# An antibody Fv against a Natronococcus multi-ubiquitin domain protein

## The starting interface

The starting design was an antibody Fv that reached its target, a multi-ubiquitin domain-containing protein from Natronococcus, mainly through the long CDR-H3 loop. Every structure and effect reported here came from a computed prediction of the interface, and none was measured.

Target sequence: MPQSVIVNGEEILVGENTTITVLRKAAGISDETIAFYQTDNDVVRLLQDDDVITEQVPEGATIEFHPGQIGLRSEDHSNDTRR

Starting design: VH: QVQLVQSGAEVKKPGSSVKVSCKASGGSLNQFDVSWVRQAPGQGLEWMGWIRPVTGTTNYAQKFQGRVIITADESSNTAYMELNSLKSEDTAVYYCAKLPFPRKVLGVIFTPSENNIWGQGTMVTVSS VL: DIVLTQTPLSLPVSLGDQASISCRSSQSLLNSDGNTYFHWYLQKPGQSPKLLIYKVSNRFSGVPDRFSGSGSGTDFTLKISRVEAEDLGVYFCSQVDESLRVTFGAGTKLELK

The predicted pose of the binder on its target:
Amino acid sequence: MPQSVIVNGEEILVGENTTITVLRKAAGISDETIAFYQTDNDVVRLLQDDDVITEQVPEGATIEFHPGQIGLRSEDHSNDTRR
Amino acid sequence: QVQLVQSGAEVKKPGSSVKVSCKASGGSLNQFDVSWVRQAPGQGLEWMGWIRPVTGTTNYAQKFQGRVIITADESSNTAYMELNSLKSEDTAVYYCAKLPFPRKVLGVIFTPSENNIWGQGTMVTVSS
Amino acid sequence: DIVLTQTPLSLPVSLGDQASISCRSSQSLLNSDGNTYFHWYLQKPGQSPKLLIYKVSNRFSGVPDRFSGSGSGTDFTLKISRVEAEDLGVYFCSQVDESLRVTFGAGTKLELK
């Protein structure tokens, strides 16, 4: 089933196998930016280009793309490599 | 916020061509489709076509098919509308705009945006 | 192409009046995805058009709640519950069809009596 996320202030629907790479191409977003979303606890989760959005990102989350780090160090000590 | 800034007014003779530019600032032109809409003096709005810069795809209104060429240049973040074989009836203000409509690209569905953006308009006068 | 017919073409009002503008399409605007991509714009003199209502009834950001849109299929209505001076101008309806082609109504001029 398609998942809703927010990108550049717009709601979009992504499919089951849509990666960050595909999202960048569809939305015209540079691969030189850093992709991330914030959890409900204000923890920043970085997203890799091969991450599948429906597997890694909650329904309705805002995915952001920035040229560099801006307040992105709010993660706790857990590393995780979610992928 | 993205803003669209258009080139200045032009005066043209019948039979010539005009190319109006539409530069985006505050965001990439690749993030949305750019429509061109014209308005003759005292008249309503007339959609001419759009370009999807991310794929280069265009869609033209039937009335303008064959006379209009809409392009986009990623390096300058600018869209262009060229109208050929000008007639006096082509005298109008020409707008570029992000209009609210759905689009699907690479299986990703973009719903109509709350964000609606129009350039300031470019007056093109066709007279001898 | 889908034709949108607005009525009336001119609507004289006094400030504080209710106003109602109709737009009728030549065919149903219900898309196969279940949505209706029908919109209202206001153009004030010397300005670009501005979106008021999108997808029939959703107010665009910053649009006062005295504006409301309704309708389905072929018949659509914009209502202003109490006209203010800044509401004067030309109102256009618009639609986006399944091929992503756009048409506009001819406009309704809201003006003082």

Numbering is sequential along each chain; binder residues are labelled VH or VL, and unlabelled residues belong to the target.

CDR-H3 lay between a strand and a helix of the target. Along the strand, VH Ile109 and VH Thr111 made backbone hydrogen bonds with Leu13 and Glu11, while Glu10 formed a salt bridge with VH Lys98 and a hydrogen bond with VH Ser113. VH Val105 and VH Leu106 rested on the helix, and VH Val108 and VH Phe110 bridged it to Ile12 of the strand. In CDR-H1, VH Asn30 met Gly28.

Each step applied its swaps to the reference, the best design up to that point, which was replaced only by a predicted improvement.

## The rim and the helix face

In step 1, VH Q31M + K98A changed the binder, and what followed for predicted binding was impairment. VH Gln31 had only grazed the target around Asn8 and Gly28, whereas VH Lys98 had paired with Glu10. Alanine cannot form that salt bridge, a possible cause, although the variant could not be placed reliably enough to tell.

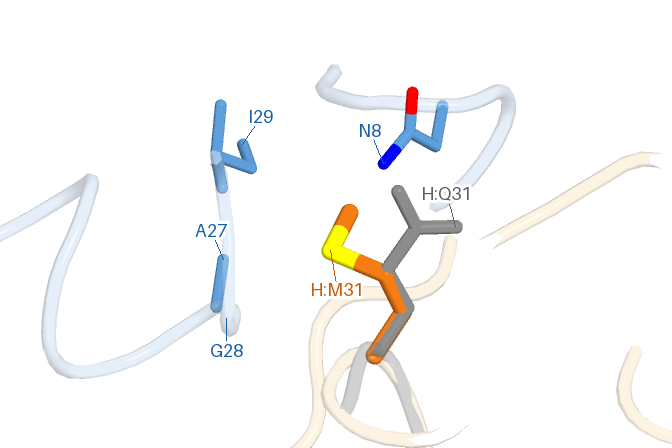
VH Q31M laid onto the earlier pose near Asn8, Ala27, Gly28 and Ile29, with the old side chain gray, the new one orange and target residues blue. Throughout, dashed lines are the polar contacts of just the one model drawn; a bond that most other predictions lack is treated as absent in the text.

With VH V105I + VL F38L in step 2, the modelled hold on the target loosened. VH Val105 had lain against Ala26, and VL Phe38 had no lasting contact. Both swaps preserved hydrophobic character, yet the pose became uncertain, which the contacts did not explain.

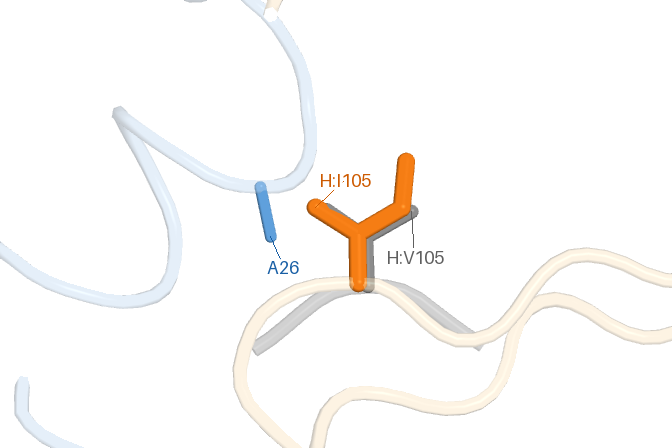
VH V105I beside Ala26.

On the prediction for step 3, VH V54Q + I109Y made binding weaker. VH Val54 had merely brushed the end of the helix, while VH Ile109 had both bonded to Leu13 and packed against it. Tyrosine may have fitted that strand pairing less well than branched isoleucine, but no dependable pose emerged.

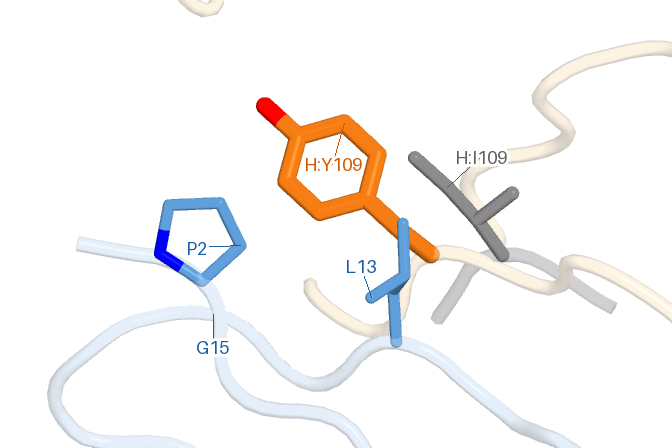
VH I109Y with Pro2, Leu13 and Gly15.

Had the step 4 swaps, VH S28M + V108L, been made, binding would probably have been compromised. VH Ser28 had scarcely reached Gly28, but VH Val108 had sat between Ile12 and Ala26. The variant's placement was doubtful; the longer leucine may have crowded that space.

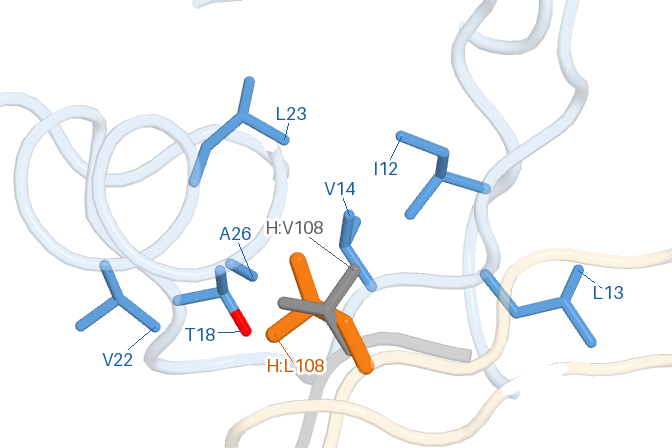
VH V108L among Ile12, Val14, Val22, Leu23 and Ala26.

## Between strand and helix

Following VH F110L + S113R in step 5, the complex showed impaired predicted binding. The VH Phe110 ring had covered Ile12, Ala26 and Ala27, and VH Ser113 had bonded to Glu10. Arginine could in principle have paired with that glutamate, but the model settled on no clear pose to show it.

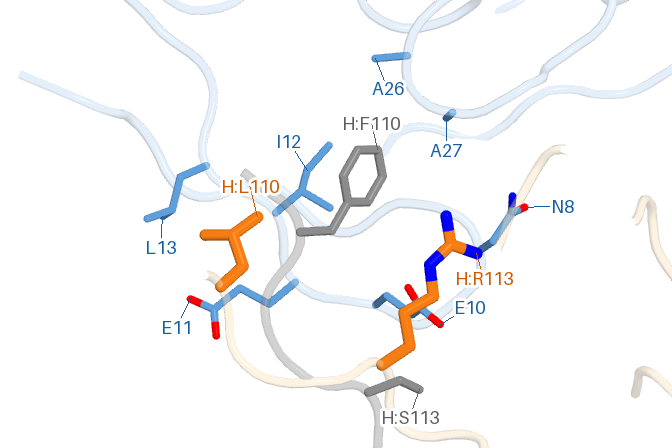
VH F110L + S113R laid onto the earlier pose near Glu10, Ile12, Ala26 and Ala27.

In step 6, VH F101Y + L106F brought a predicted enhancement of binding and gave a new reference. VH position 101 made no steady contact with either side chain. VH Phe106 packed on Lys25 and Ala26 as leucine had, and its broader ring plausibly covered the lysine's aliphatic stem better, though neither swap was tested alone.

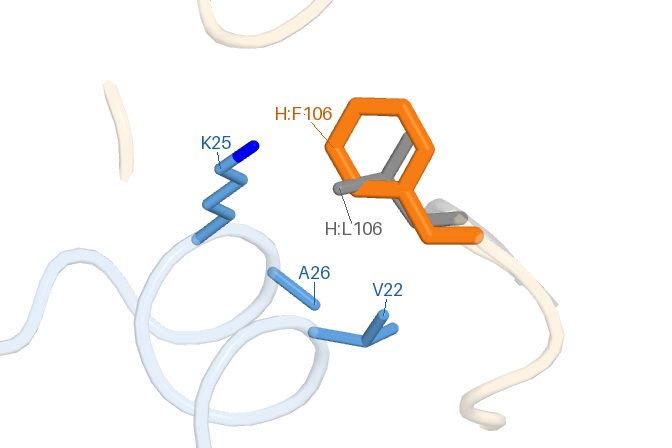
VH L106F against Val22, Lys25 and Ala26.

With VH F110L + S113L in step 7, the predicted hold loosened greatly, and no reliable pose remained. VH Ser113 barely reached Glu10 in this reference, so removing the VH Phe110 ring from Ile12, Ala26 and Ala27 seemed the likelier cause. Leucine beside an acidic group may also have been unfavorable.

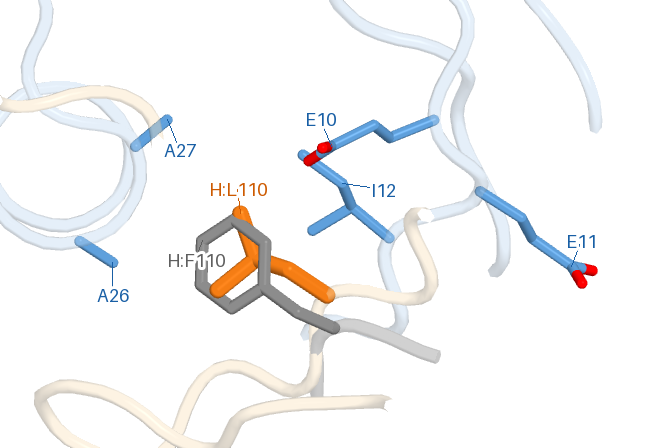
VH F110L near Glu10, Ile12, Ala26 and Ala27.

For step 8, VH Q31Y + I109M was predicted to make binding weaker. Where glutamine had only skimmed the surface, VH Tyr31 hydrogen-bonded to the Val7 backbone and packed on Val7, Asn8 and Ala27. VH Met109 kept both the backbone bond and the packing with Leu13. The added contacts thus brought no net benefit, perhaps because flexible methionine supported the strand pairing less well than isoleucine.

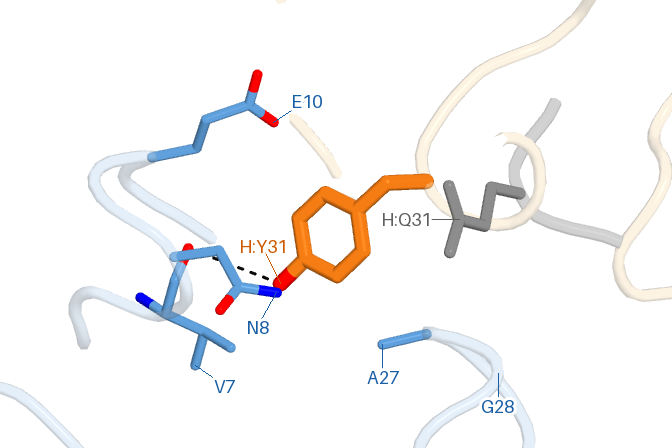
VH Q31Y near Val7, Asn8, Ala27 and Gly28.

## The strand edge and Glu10

Had VH P112A + VL N31H been made, as in step 9, binding would probably have improved, and this variant became the reference. Neither position touched the target steadily before or after. Nearby, however, VH Phe110 gained packing on Glu10, and the VH Thr111 backbone gained a hydrogen bond to it. Removing proline's rigid ring may have let the loop settle against the glutamate.

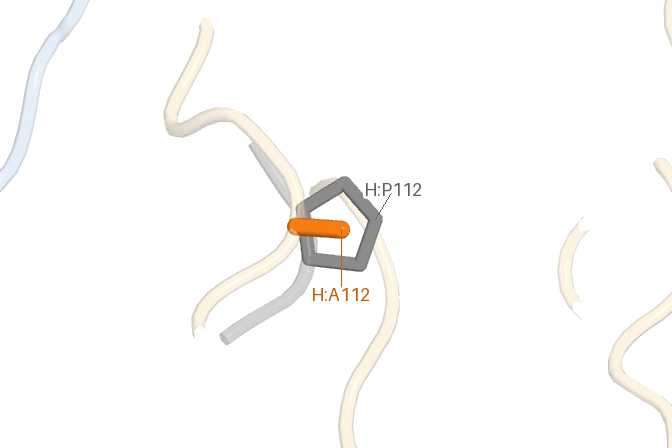
VH P112A, with no target residue close enough to be drawn.

Following VH F106L + I109S in step 10, modelled binding was severely impaired and the pose was uncertain. The first swap took the ring off Lys25 and Ala26, and the second left a small polar group where isoleucine had covered Leu13. Hydrophobic packing was presumably reduced on helix and strand together.

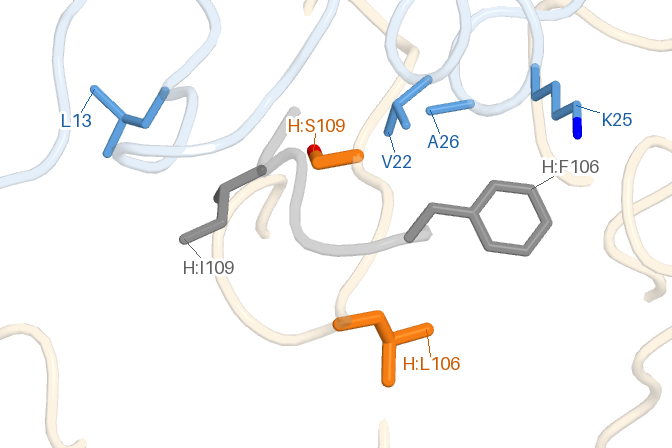
VH F106L + I109S laid onto the earlier pose near Leu13, Val22, Lys25 and Ala26.

Step 11 changed the binder by VH F110W + T111K, with a large predicted impairment. VH Phe110 had nestled among Glu10, Ile12, Ala26 and Ala27, while VH Thr111 had bonded to Glu10 and the Glu11 backbone. No trustworthy pose resulted. Tryptophan may have been too bulky, and lysine lacked threonine's hydroxyl and strand-favoring branch.

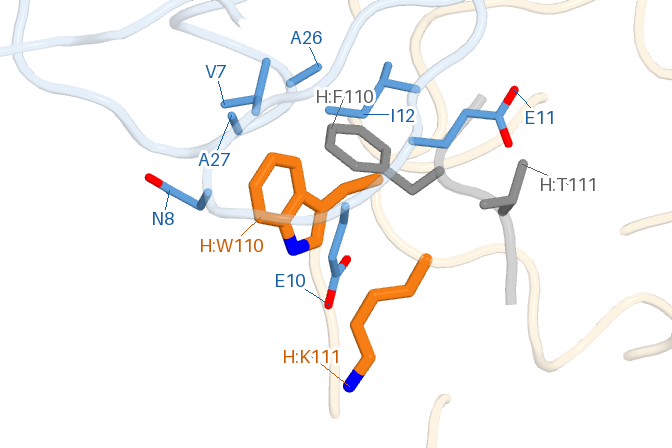
VH F110W + T111K near Glu10, Glu11, Ile12, Ala26 and Ala27.

With VH K98R + VL F38L in step 12, the computed hold tightened, and both swaps were carried forward. VH Lys98 had by then lost steady contact with the target; VH Arg98 just reached Glu10, perhaps offering some charge attraction. VL position 38 still made no lasting contact, so any contribution from it was probably indirect.

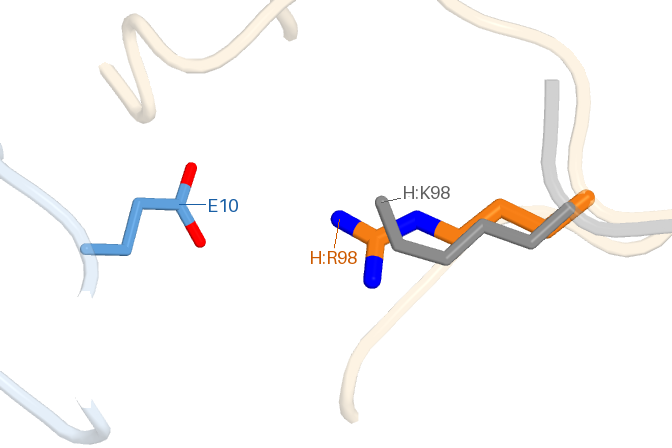
VH K98R beside Glu10.

On the prediction for step 13, VH F110L + A112P made binding much weaker. VH Leu110 kept Ile12 and Ala27 but lost Glu10 and Ala26. In the reference, VH Ala112 had come to bond to Glu10 through its backbone; proline, which has no amide hydrogen, only packed there. VH Thr111 also lost its packing on Leu13. A salt bridge from VH Arg98 to Glu10 and a contact between VH Asn30 and Gly28 appeared but did not compensate.

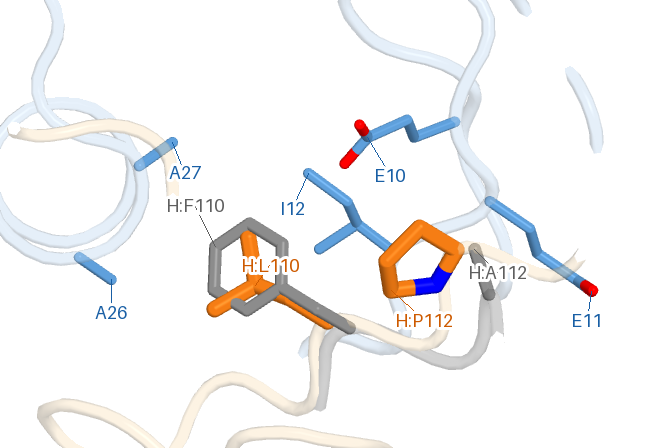
VH F110L + A112P near Glu10, Ile12, Ala26 and Ala27.

Had the step 14 swaps, VH F110Y + T111Q, been made, binding would probably have been badly compromised. The variant could not be positioned with confidence. Tyrosine may have pushed a hydroxyl into the largely nonpolar site of VH Phe110, while glutamine replaced a threonine that had bonded to the Glu11 backbone and packed on Leu13.

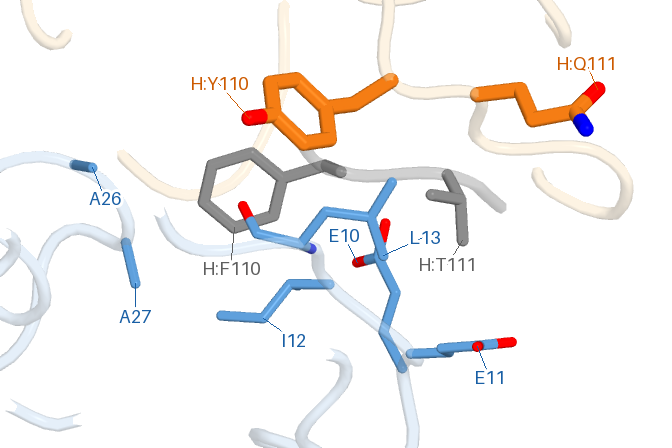
VH F110Y + T111Q laid onto the earlier pose near Glu11, Ile12, Leu13, Ala26 and Ala27.

## Around Ala26

Following VH V105I + VL L100P in step 15, the complex showed improved predicted binding and became the reference. VH Ile105 packed on Ala26 as valine had, possibly covering it more fully, and VL position 100 had no steady contact in either form. Both swaps from unsuccessful step 2 were now in the reference, suggesting that their effects depended on the surrounding sequence.

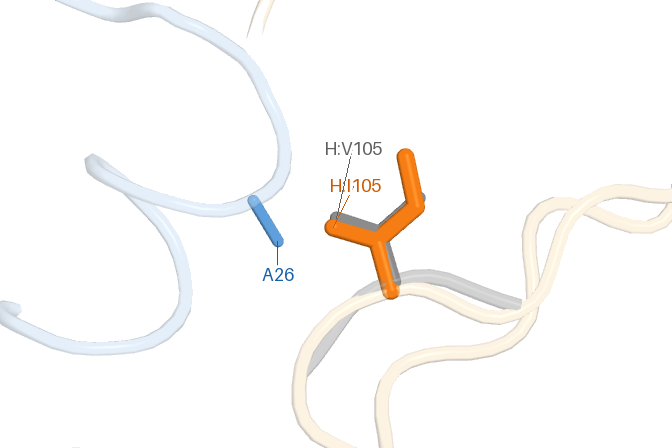
VH V105I against Ala26.

In step 16, VH I105L + F110L produced a large impairment of predicted binding. VH Leu105 still met Ala26, and VH Leu110 retained Ile12, Ala26 and Ala27 but not Glu10. VH Val108 slipped off Ile12, while VH Gln31 gained packing on Gly28. The smaller side chain at VH 110 may have loosened the whole hydrophobic cluster.

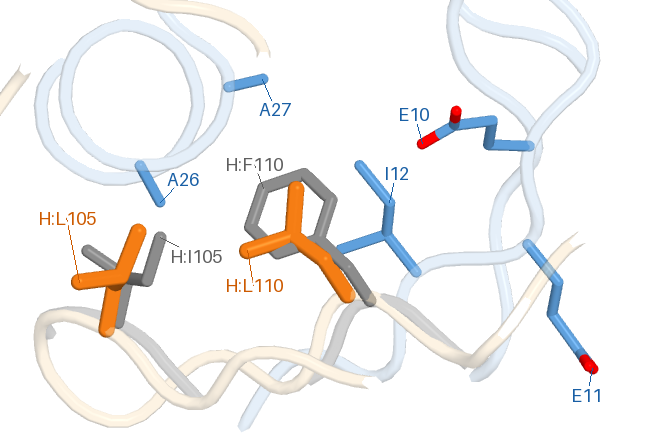
VH I105L + F110L near Glu10, Ile12, Ala26 and Ala27.

With VH I105V + F110G in step 17, the modelled hold loosened sharply and the pose became unreliable. Valine had been tolerated against Ala26 in earlier references, so suspicion fell mainly on glycine, which left no side chain to span strand and helix.

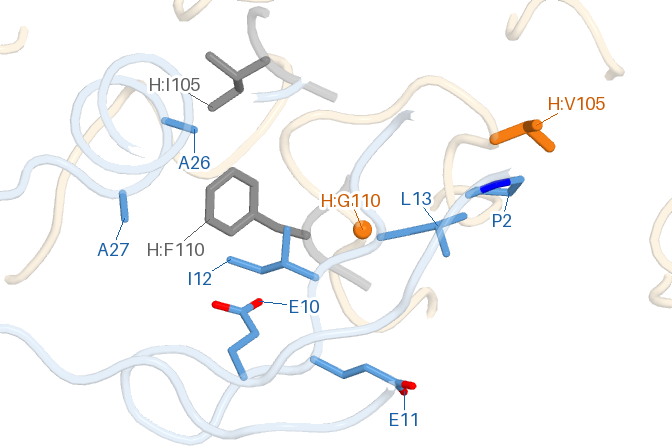
VH I105V + F110G near Glu10, Ile12, Ala26 and Ala27.

## What the target asked of a binder

The best design was that of step 15, with a confidently modelled interface and far better predicted binding than the start. It carried VH K98R + F101Y + V105I + L106F + P112A and VL N31H + F38L + L100P.

Final design: VH: QVQLVQSGAEVKKPGSSVKVSCKASGGSLNQFDVSWVRQAPGQGLEWMGWIRPVTGTTNYAQKFQGRVIITADESSNTAYMELNSLKSEDTAVYYCARLPYPRKIFGVIFTASENNIWGQGTMVTVSS VL: DIVLTQTPLSLPVSLGDQASISCRSSQSLLHSDGNTYLHWYLQKPGQSPKLLIYKVSNRFSGVPDRFSGSGSGTDFTLKISRVEAEDLGVYFCSQVDESPRVTFGAGTKLELK

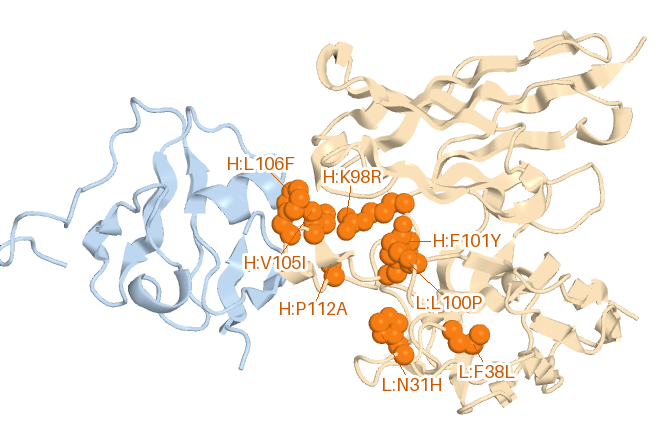
The whole final complex, with the target pale blue, the binder pale orange and side chains that differ from the start as orange spheres.

Because swaps always came in pairs, preferences at single positions remained inferences. The predictions favored a CDR-H3 that paired with the strand from Glu10 to Leu13 while covering the neighboring helix with hydrophobic side chains. Phenylalanine at VH 110 appeared central, contacting Glu10, Ile12, Ala26 and Ala27; every variant with leucine, tryptophan, tyrosine or glycine there fared worse. On the helix side, the favored residues were isoleucine at VH 105 on Ala26, phenylalanine at VH 106 over Lys25 and Ala26, and compact valine at VH 108 between Ile12 and Ala26.

Along the strand, the predictions favored branched VH Ile109 and VH Thr111, and alanine at VH 112, whose backbone could bond to Glu10. Arginine at VH 98 was at most a peripheral help. They argued against proline at VH 112, against longer or unbranched replacements at VH 109 and 111, and against trading this central packing and backbone bonding for extra contacts at the rim.